Engineer: The surface this binder covers is mostly β-strand, with a little loop at its edge. The target is a bacterial pyridoxamine 5'-phosphate oxidase N-terminal domain-containing protein, and the binder is a 68-residue minibinder.

Target sequence: MAQLTPGDVELLTGPHYATVVTLNPDGTPHATVTWIDAEDGHVLVNTAEGRRKARNLRRDPRAAVLVQADPYRWISITGTAVAAETGPVAEAHIDALSRRYDGRPWTPVDGQVRVRFRIRPDRIVRYG

Starting binder: SPERPLTPIERMEAIGAYVALLKMAGESDEKIQKFMKLVAEEMEEIGGDSFTSLEEIYKFFEKVAEEA

Predicted starting complex, target first:
């Protein structure tokens, strides 16, 4: 299994967007650009229940994450979702992400349930 | 519906999806790095707004992957 370096953590915890890829039931990739994070050697993805990436990860835990600071500095992580965290921890996490990326607290959306997936890195391709 | 250029976000999503496919196919780290470099260089040269469909950009990626 691969391990995140301090440089990888810097990319994942900075202001850069990530492309998160999950697998549809037919095996085709579903890709979305989203906020990203890292903690305790894991990549963290916060989303909402019912979204395609959440449904995909609950069925098939394989994921890929591409973070590009620029064309000459990026990482591509293949990993496995090992936890799906909800409730106060997921709410606190999306609020922290909102402050990092948008400079403001998260505004809860009525009826939306936040979920944070913990992704263990399995393979990391780096450039720069 | 009328054709329009893919948005920058749609292009980022397509790149991420294709890199995932290359990794699933067992391609080497070196080939993936070269693929990413060539995609960045060629998109800058021809203009990212030249792609109006996923089919079009995936055909471009296939060509680049053959060169990588």

How do they meet?

Analyst: The binder lays two helices across the strands. Helix 1 runs from target V33 past V21 and P29 to S76 and T78, while helix 2 covers target L66, W74 and the stretch from R123 to Y127. Every structure and every effect on binding discussed here is computed, not measured.

Engineer: Each variant is compared with the incumbent, the best design so far. What comes of E13D with M36V?

Analyst: Predicted affinity decreases sharply. In the incumbent, binder E13 lies along target A31, T32 and V33 and hydrogen-bonds to the V33 backbone, while binder M36 reaches target L66, Q68 and W74. The variant has no reliable placement. Both replacements are shorter and may fall short of those partners.

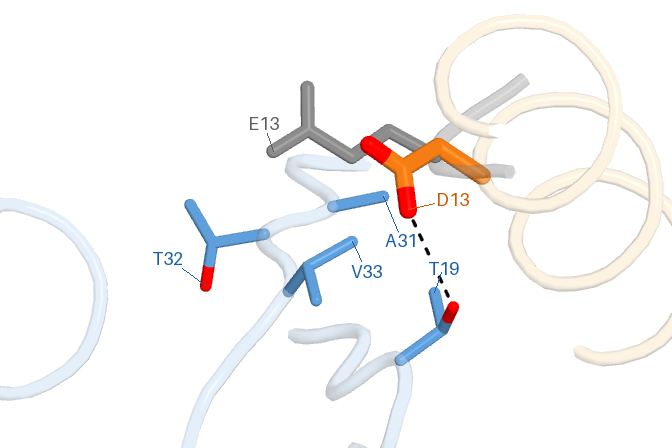
Binder E13D beside target T19, A31, T32 and V33, with the old side chain gray, the new one orange and target residues blue. Only one of the repeated predictions is pictured each time, with dashes for its possible hydrogen bonds; the text follows the consensus of the predictions, so the two can differ.

Engineer: And A20I with I32K, one on each helix?

Analyst: That variant is far inferior by the score, and its docking is uncertain. Binder A20 sits against target V21, where isoleucine may be too bulky. Binder I32 makes a nonpolar contact with target V125, which a charged lysine probably suits less well.

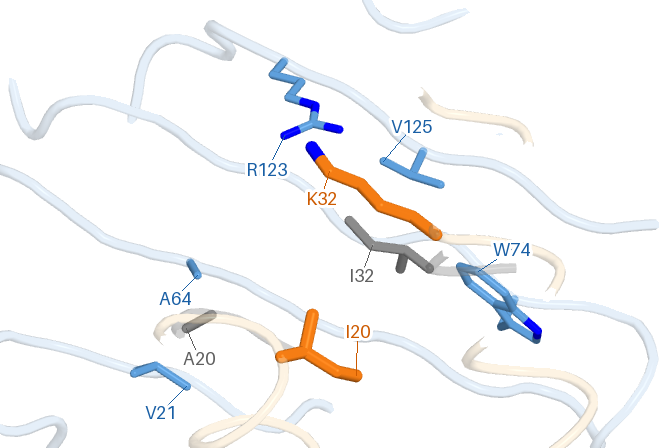
A20I and I32K, overlaid on the earlier pose, near target V21, A64, W74, R123 and V125.

Engineer: What about G16Q and A20K, a turn apart on helix 1?

Analyst: The calculation strongly disfavors them. Binder G16 only grazes target T19, V21 and L66, and binder A20 also faces target V21. No dependable complex emerges. Small residues here plausibly let the helix lie close to the sheet, and long polar ones may push it away.

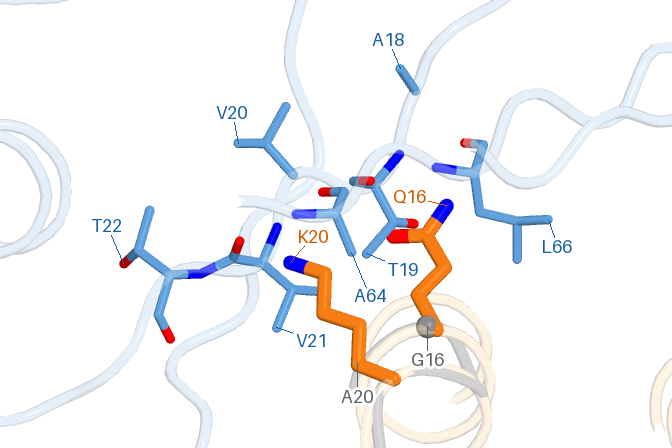
G16Q and A20K, overlaid on the earlier pose, near target T19, V21, A64 and L66.

Engineer: Suppose E13K is paired with M36A.

Analyst: Predicted affinity again decreases greatly, with no settled binding mode. Lysine reverses the charge at binder position 13 and cannot accept a hydrogen bond from the backbone of target V33. Alanine removes most of the side chain that meets target L66, Q68 and W74. Either change could be enough.

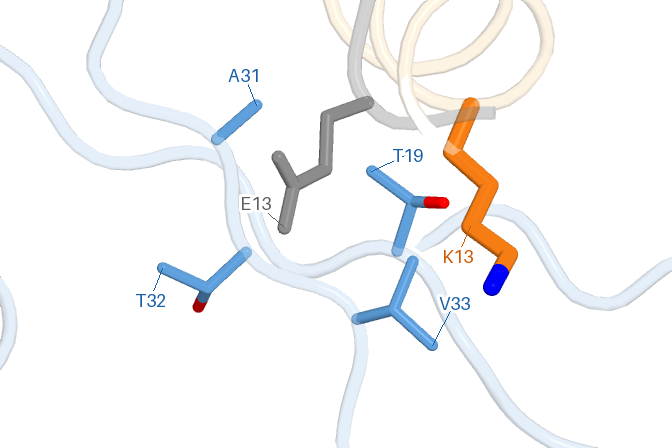
E13K, overlaid on the earlier pose, near target T19, A31, T32 and V33.

Engineer: How does A17L with Q33K fare?

Analyst: It is inferior by the score. Binder L17 keeps the alanine's contact with target P29 and adds A31, and binder M12 picks up target Y17. But binder Q33 lies against target W74 and Y127 and hydrogen-bonds to the R126 backbone, whereas lysine meets only V125. That loss may outweigh the gains.

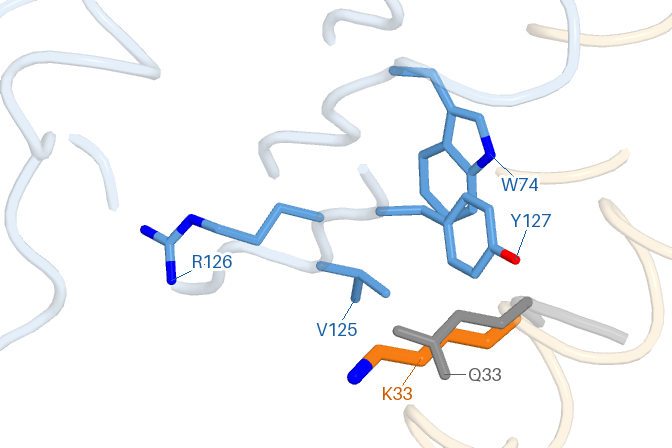
Q33K with target W74, V125, R126 and Y127.

Engineer: What do E13N and M24R do?

Analyst: They are heavily disfavored by the calculation, which cannot place the binder with confidence. Asparagine can hydrogen-bond but may lack the glutamate's reach to target V33. Arginine puts a charge where binder M24 rests on the nonpolar target L23.

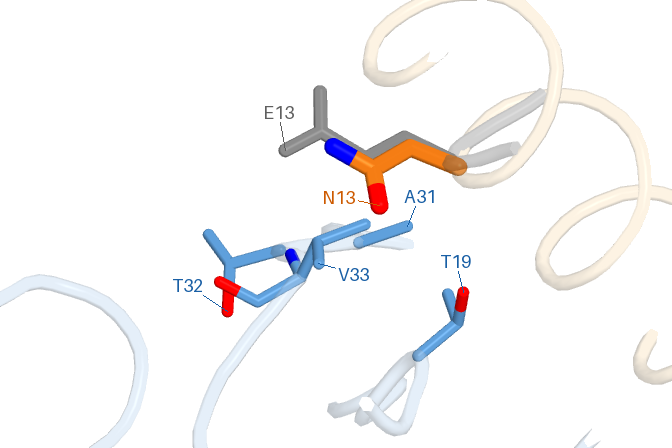
E13N, overlaid on the earlier pose, near target T19, A31, T32 and V33.

Engineer: And G16Y together with M24V?

Analyst: The result is a large decrease in predicted affinity. No trustworthy structure is available, but a tyrosine ring may not fit where binder G16 skims target T19, V21 and L66. Valine is nonpolar like methionine, yet may be too short for target L23.

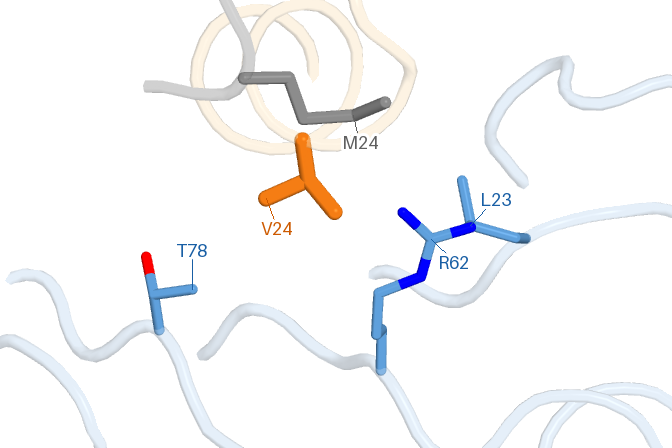
M24V with target L23, R62 and T78.

Engineer: Take L21F with D29G.

Analyst: By the score it is much inferior, and the pose is unresolved. Binder L21 leans on target P29, where a ring may fit differently. Binder D29, early in helix 2, forms a salt bridge with target R123 and touches V125. Glycine cannot form that bridge and tends to loosen helices.

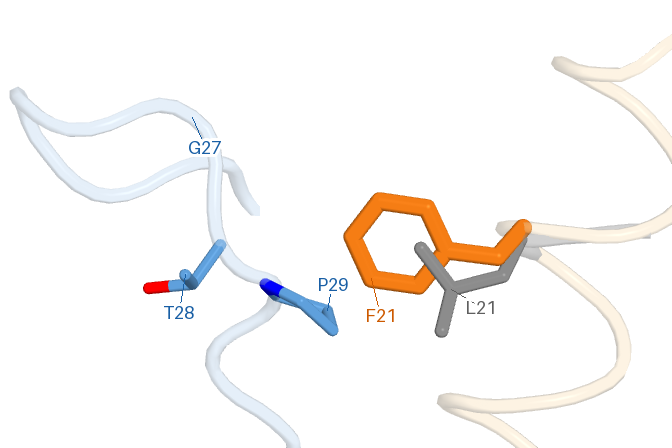
L21F, overlaid on the earlier pose, near target G27, T28 and P29.

Engineer: What happens with E13V and L21S?

Analyst: The calculation disfavors this variant by a wide margin and finds no firm arrangement. Valine's side chain cannot hydrogen-bond to target V33, and serine offers target P29 little nonpolar surface. Each replacement of binder E13 has gone with a large loss, though always alongside another substitution.

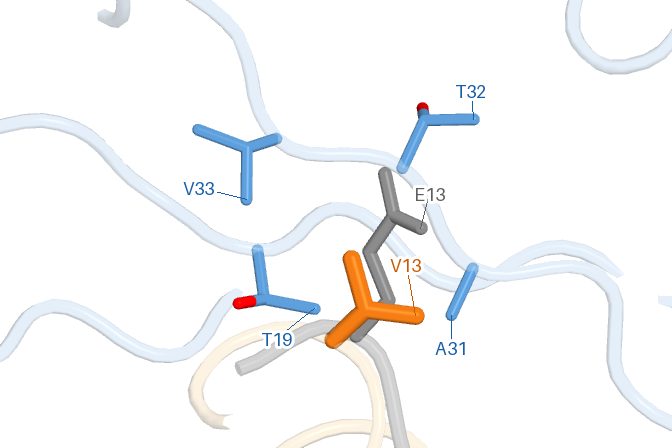
E13V with target T19, A31, T32 and V33.

Engineer: How about the neighbors A20V and L21H?

Analyst: Predicted affinity decreases steeply. Binder V20 still meets target V21, as the alanine does, but binder H21 loses the leucine's contact with target P29 and finds no lasting partner. That suggests the proline suits an aliphatic neighbor, although crowding by the valine may also contribute.

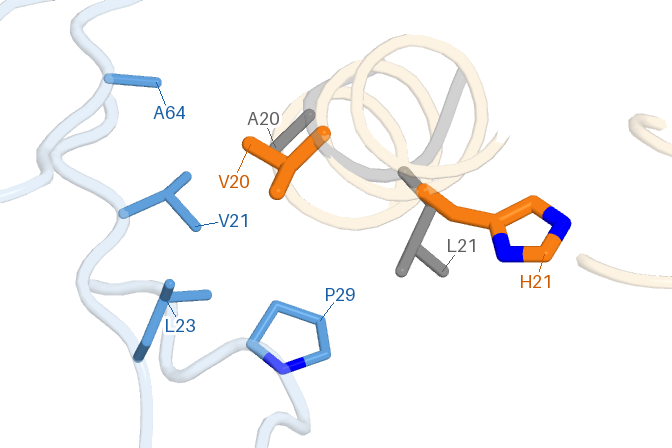
A20V and L21H with target V21, L23, P29 and A64.

Engineer: And D29E with Q33E, both on helix 2?

Analyst: These are far inferior by the score. Binder E29 still touches target V125 but loses the salt bridge to R123, so keeping the charge does not preserve the pairing. Binder E33 loses target W74 and the hydrogen bond to R126, and only brushes Y127. New contacts from binder M36 to target S76 and R126, and from binder A40 to target Y127, apparently do not compensate.

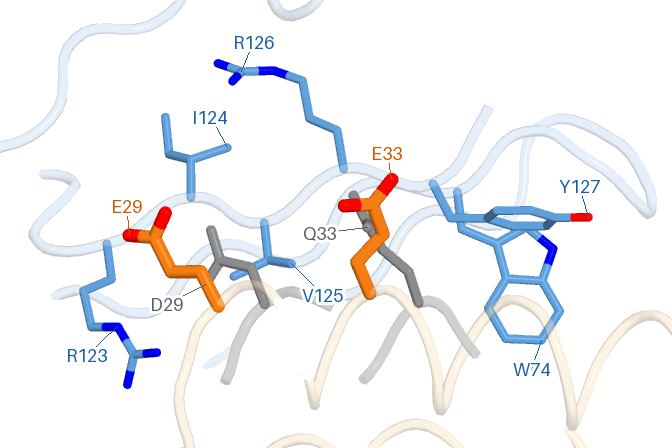
D29E and Q33E with target W74, R123, V125, R126 and Y127.

Engineer: What about Q33R with K37L?

Analyst: Predicted affinity increases, and this variant becomes the incumbent. Binder R33 keeps the glutamine's contacts with target W74 and Y127 and its hydrogen bond to the R126 backbone, and adds V125. Like glutamine, and unlike lysine or glutamate, arginine has a flat end group that can donate to a backbone carbonyl, which may explain the fit. Binder K37 hardly reaches target Y127, whereas L37 settles against the ring of target Y72. Either substitution could supply the gain.

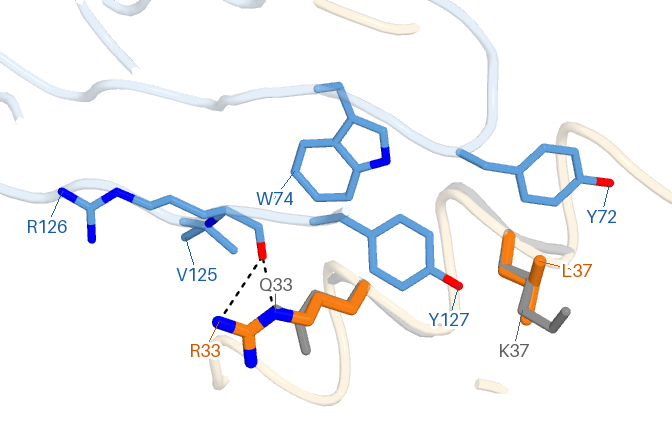
Q33R and K37L with target Y72, W74, V125, R126 and Y127.

Engineer: On that background, what do M24F and I46L do?

Analyst: The calculation favors them, and both are carried forward. Binder F24 keeps the methionine's contact with target L23 and extends to R62 and T78, although binder K23 loses its hydrogen bond to target T78. Binder position 46 has no persistent target contact before or after. The ring's broader coverage is the likelier cause, but an effect of L46 within the binder remains possible.

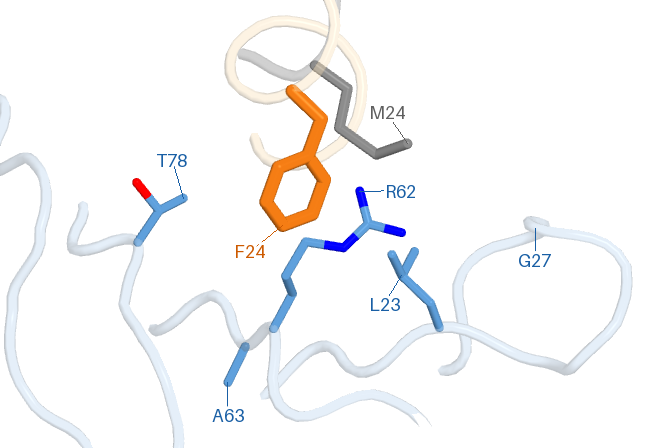
M24F with target L23, R62, A63 and T78.

Engineer: And F24M combined with M36V?

Analyst: That is strongly disfavored by the calculation, with no credible docking. It removes the ring lying on target L23, R62 and T78 and shortens the side chain facing target L66, Q68 and W74. Since earlier designs dock well with methionine at binder position 24, suspicion falls mainly on M36V.

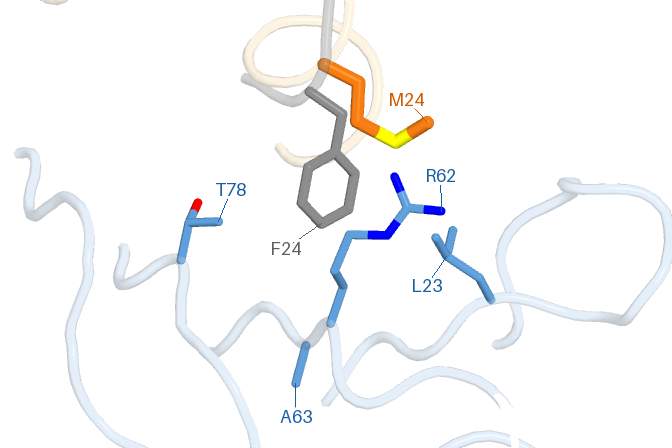
F24M with target L23, R62, A63 and T78.

Engineer: What of A17K with E41D?

Analyst: Predicted affinity decreases. Binder K17 adds target A31 to the alanine's contact with P29. Binder D41 hydrogen-bonds to target Y72, which E41 scarcely touches, and binder E44 also bonds to it. Binder K23 trades packing against target T78 for a hydrogen bond, and binder F24 loses target R62. With so many gains, the contacts do not clearly explain the decrease.

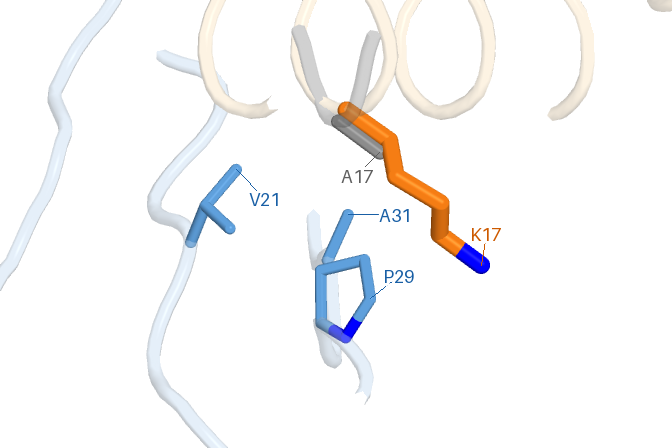
A17K with target V21, P29 and A31.

Engineer: How do I15L and K23M compare?

Analyst: The pair is superior by the score and forms the new incumbent. Binder I15 is only marginally in contact with target L66 and Q68, while L15 rests properly on L66. Binder K23 hydrogen-bonds to target S76 and lies against T78 and R123. M23 gives up the S76 bonds but fits against target S76, I77, T78, R123 and V125, and its backbone hydrogen-bonds to R123. Binder F24 also shifts from target L23 to A64. Better nonpolar packing, and one less positive charge beside an arginine, may both help.

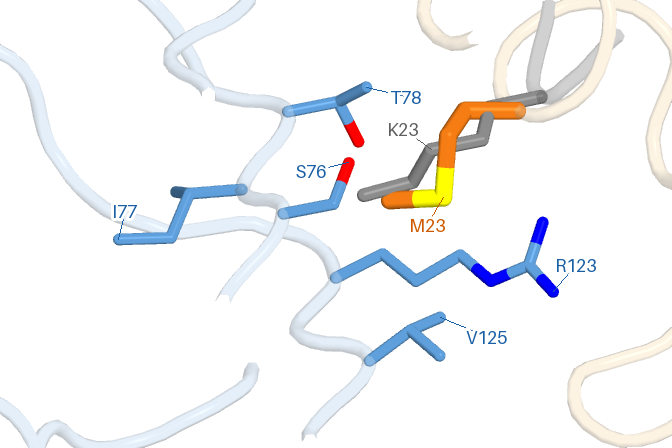
K23M with target S76, I77, T78, R123 and V125.

Engineer: What does L22I with D29G give?

Analyst: A large decrease in predicted affinity, and no well-defined complex. Binder L22 makes only glancing contact with target R123, while D29G removes the salt bridge to it. Every variant replacing binder D29 fares very poorly, which points to the aspartate, though isoleucine could also disturb helix 1.

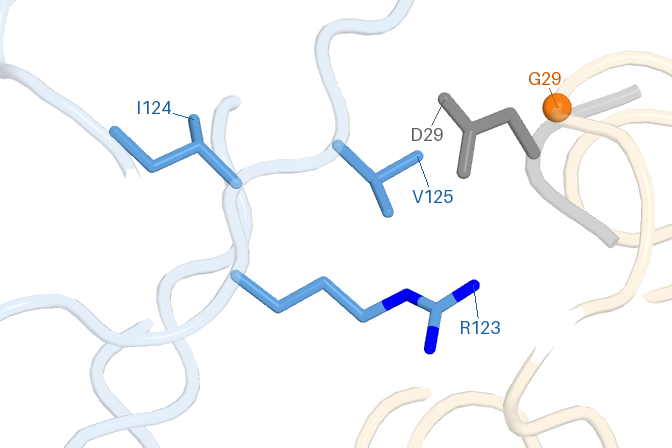
D29G with target R123, I124 and V125.

Engineer: And M23E with I32V?

Analyst: They are far inferior by the score, and the binder's position is uncertain. Glutamate might seem a partner for target R123, but it puts a charge where methionine fits among target I77, T78 and V125. Valine also trims the side chain with which binder I32 meets target V125. The two effects cannot be separated.

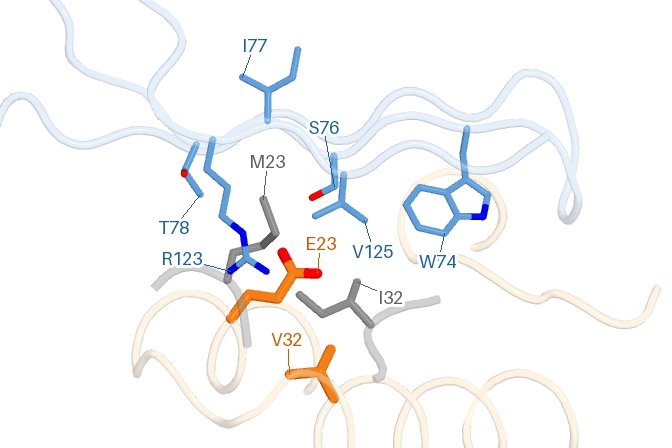
M23E and I32V, overlaid on the earlier pose, near target S76, I77, T78, R123 and V125.

Engineer: Which design stands best overall?

Analyst: The one carrying I15L, K23M, M24F, Q33R, K37L and I46L. It is far superior to the start by the score, and its interface is predicted with confidence.

Final binder: SPERPLTPIERMEALGAYVALLMFAGESDEKIRKFMLLVAEEMEELGGDSFTSLEEIYKFFEKVAEEA

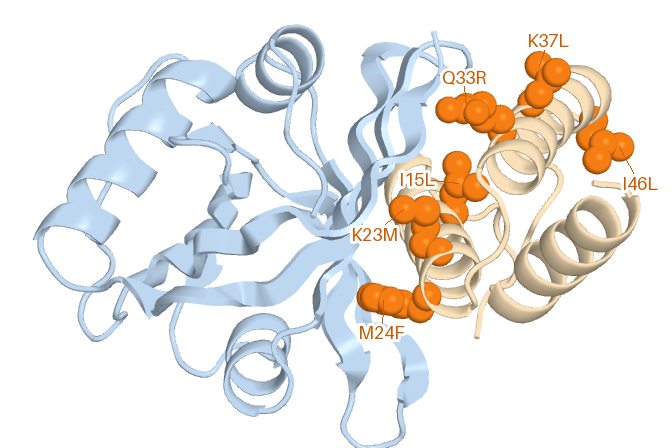
The whole final complex, with the target pale blue, the binder pale orange and side chains that differ from the start as orange spheres.

Engineer: So what does this target want from a binder?

Analyst: The predictions favor broad nonpolar coverage of the sheet, held by a few well-placed polar anchors. Because the substitutions come in pairs, each single-position preference is an inference.

On binder helix 1, they favor glutamate at 13 for the backbone of target V33, and small residues at 16, 17 and 20, near target V21 and P29. Leucine at 15 suits target L66, and leucine at 21 suits target P29. Methionine at 23 covers target S76 to T78, and phenylalanine at 24 meets target R62, A64 and T78.

On binder helix 2, they favor aspartate at 29 for target R123, isoleucine at 32 for target V125, and arginine at 33 for target W74, Y127 and the R126 backbone. A long methionine at 36 reaches target L66, Q68 and W74, and leucine at 37 meets target Y72.

They disfavor bulk where helix 1 lies close to the sheet, new charges at binder positions 23, 24 and 32, and shorter side chains at 36. They also disfavor replacing binder E13 or D29, even with the other acidic residue.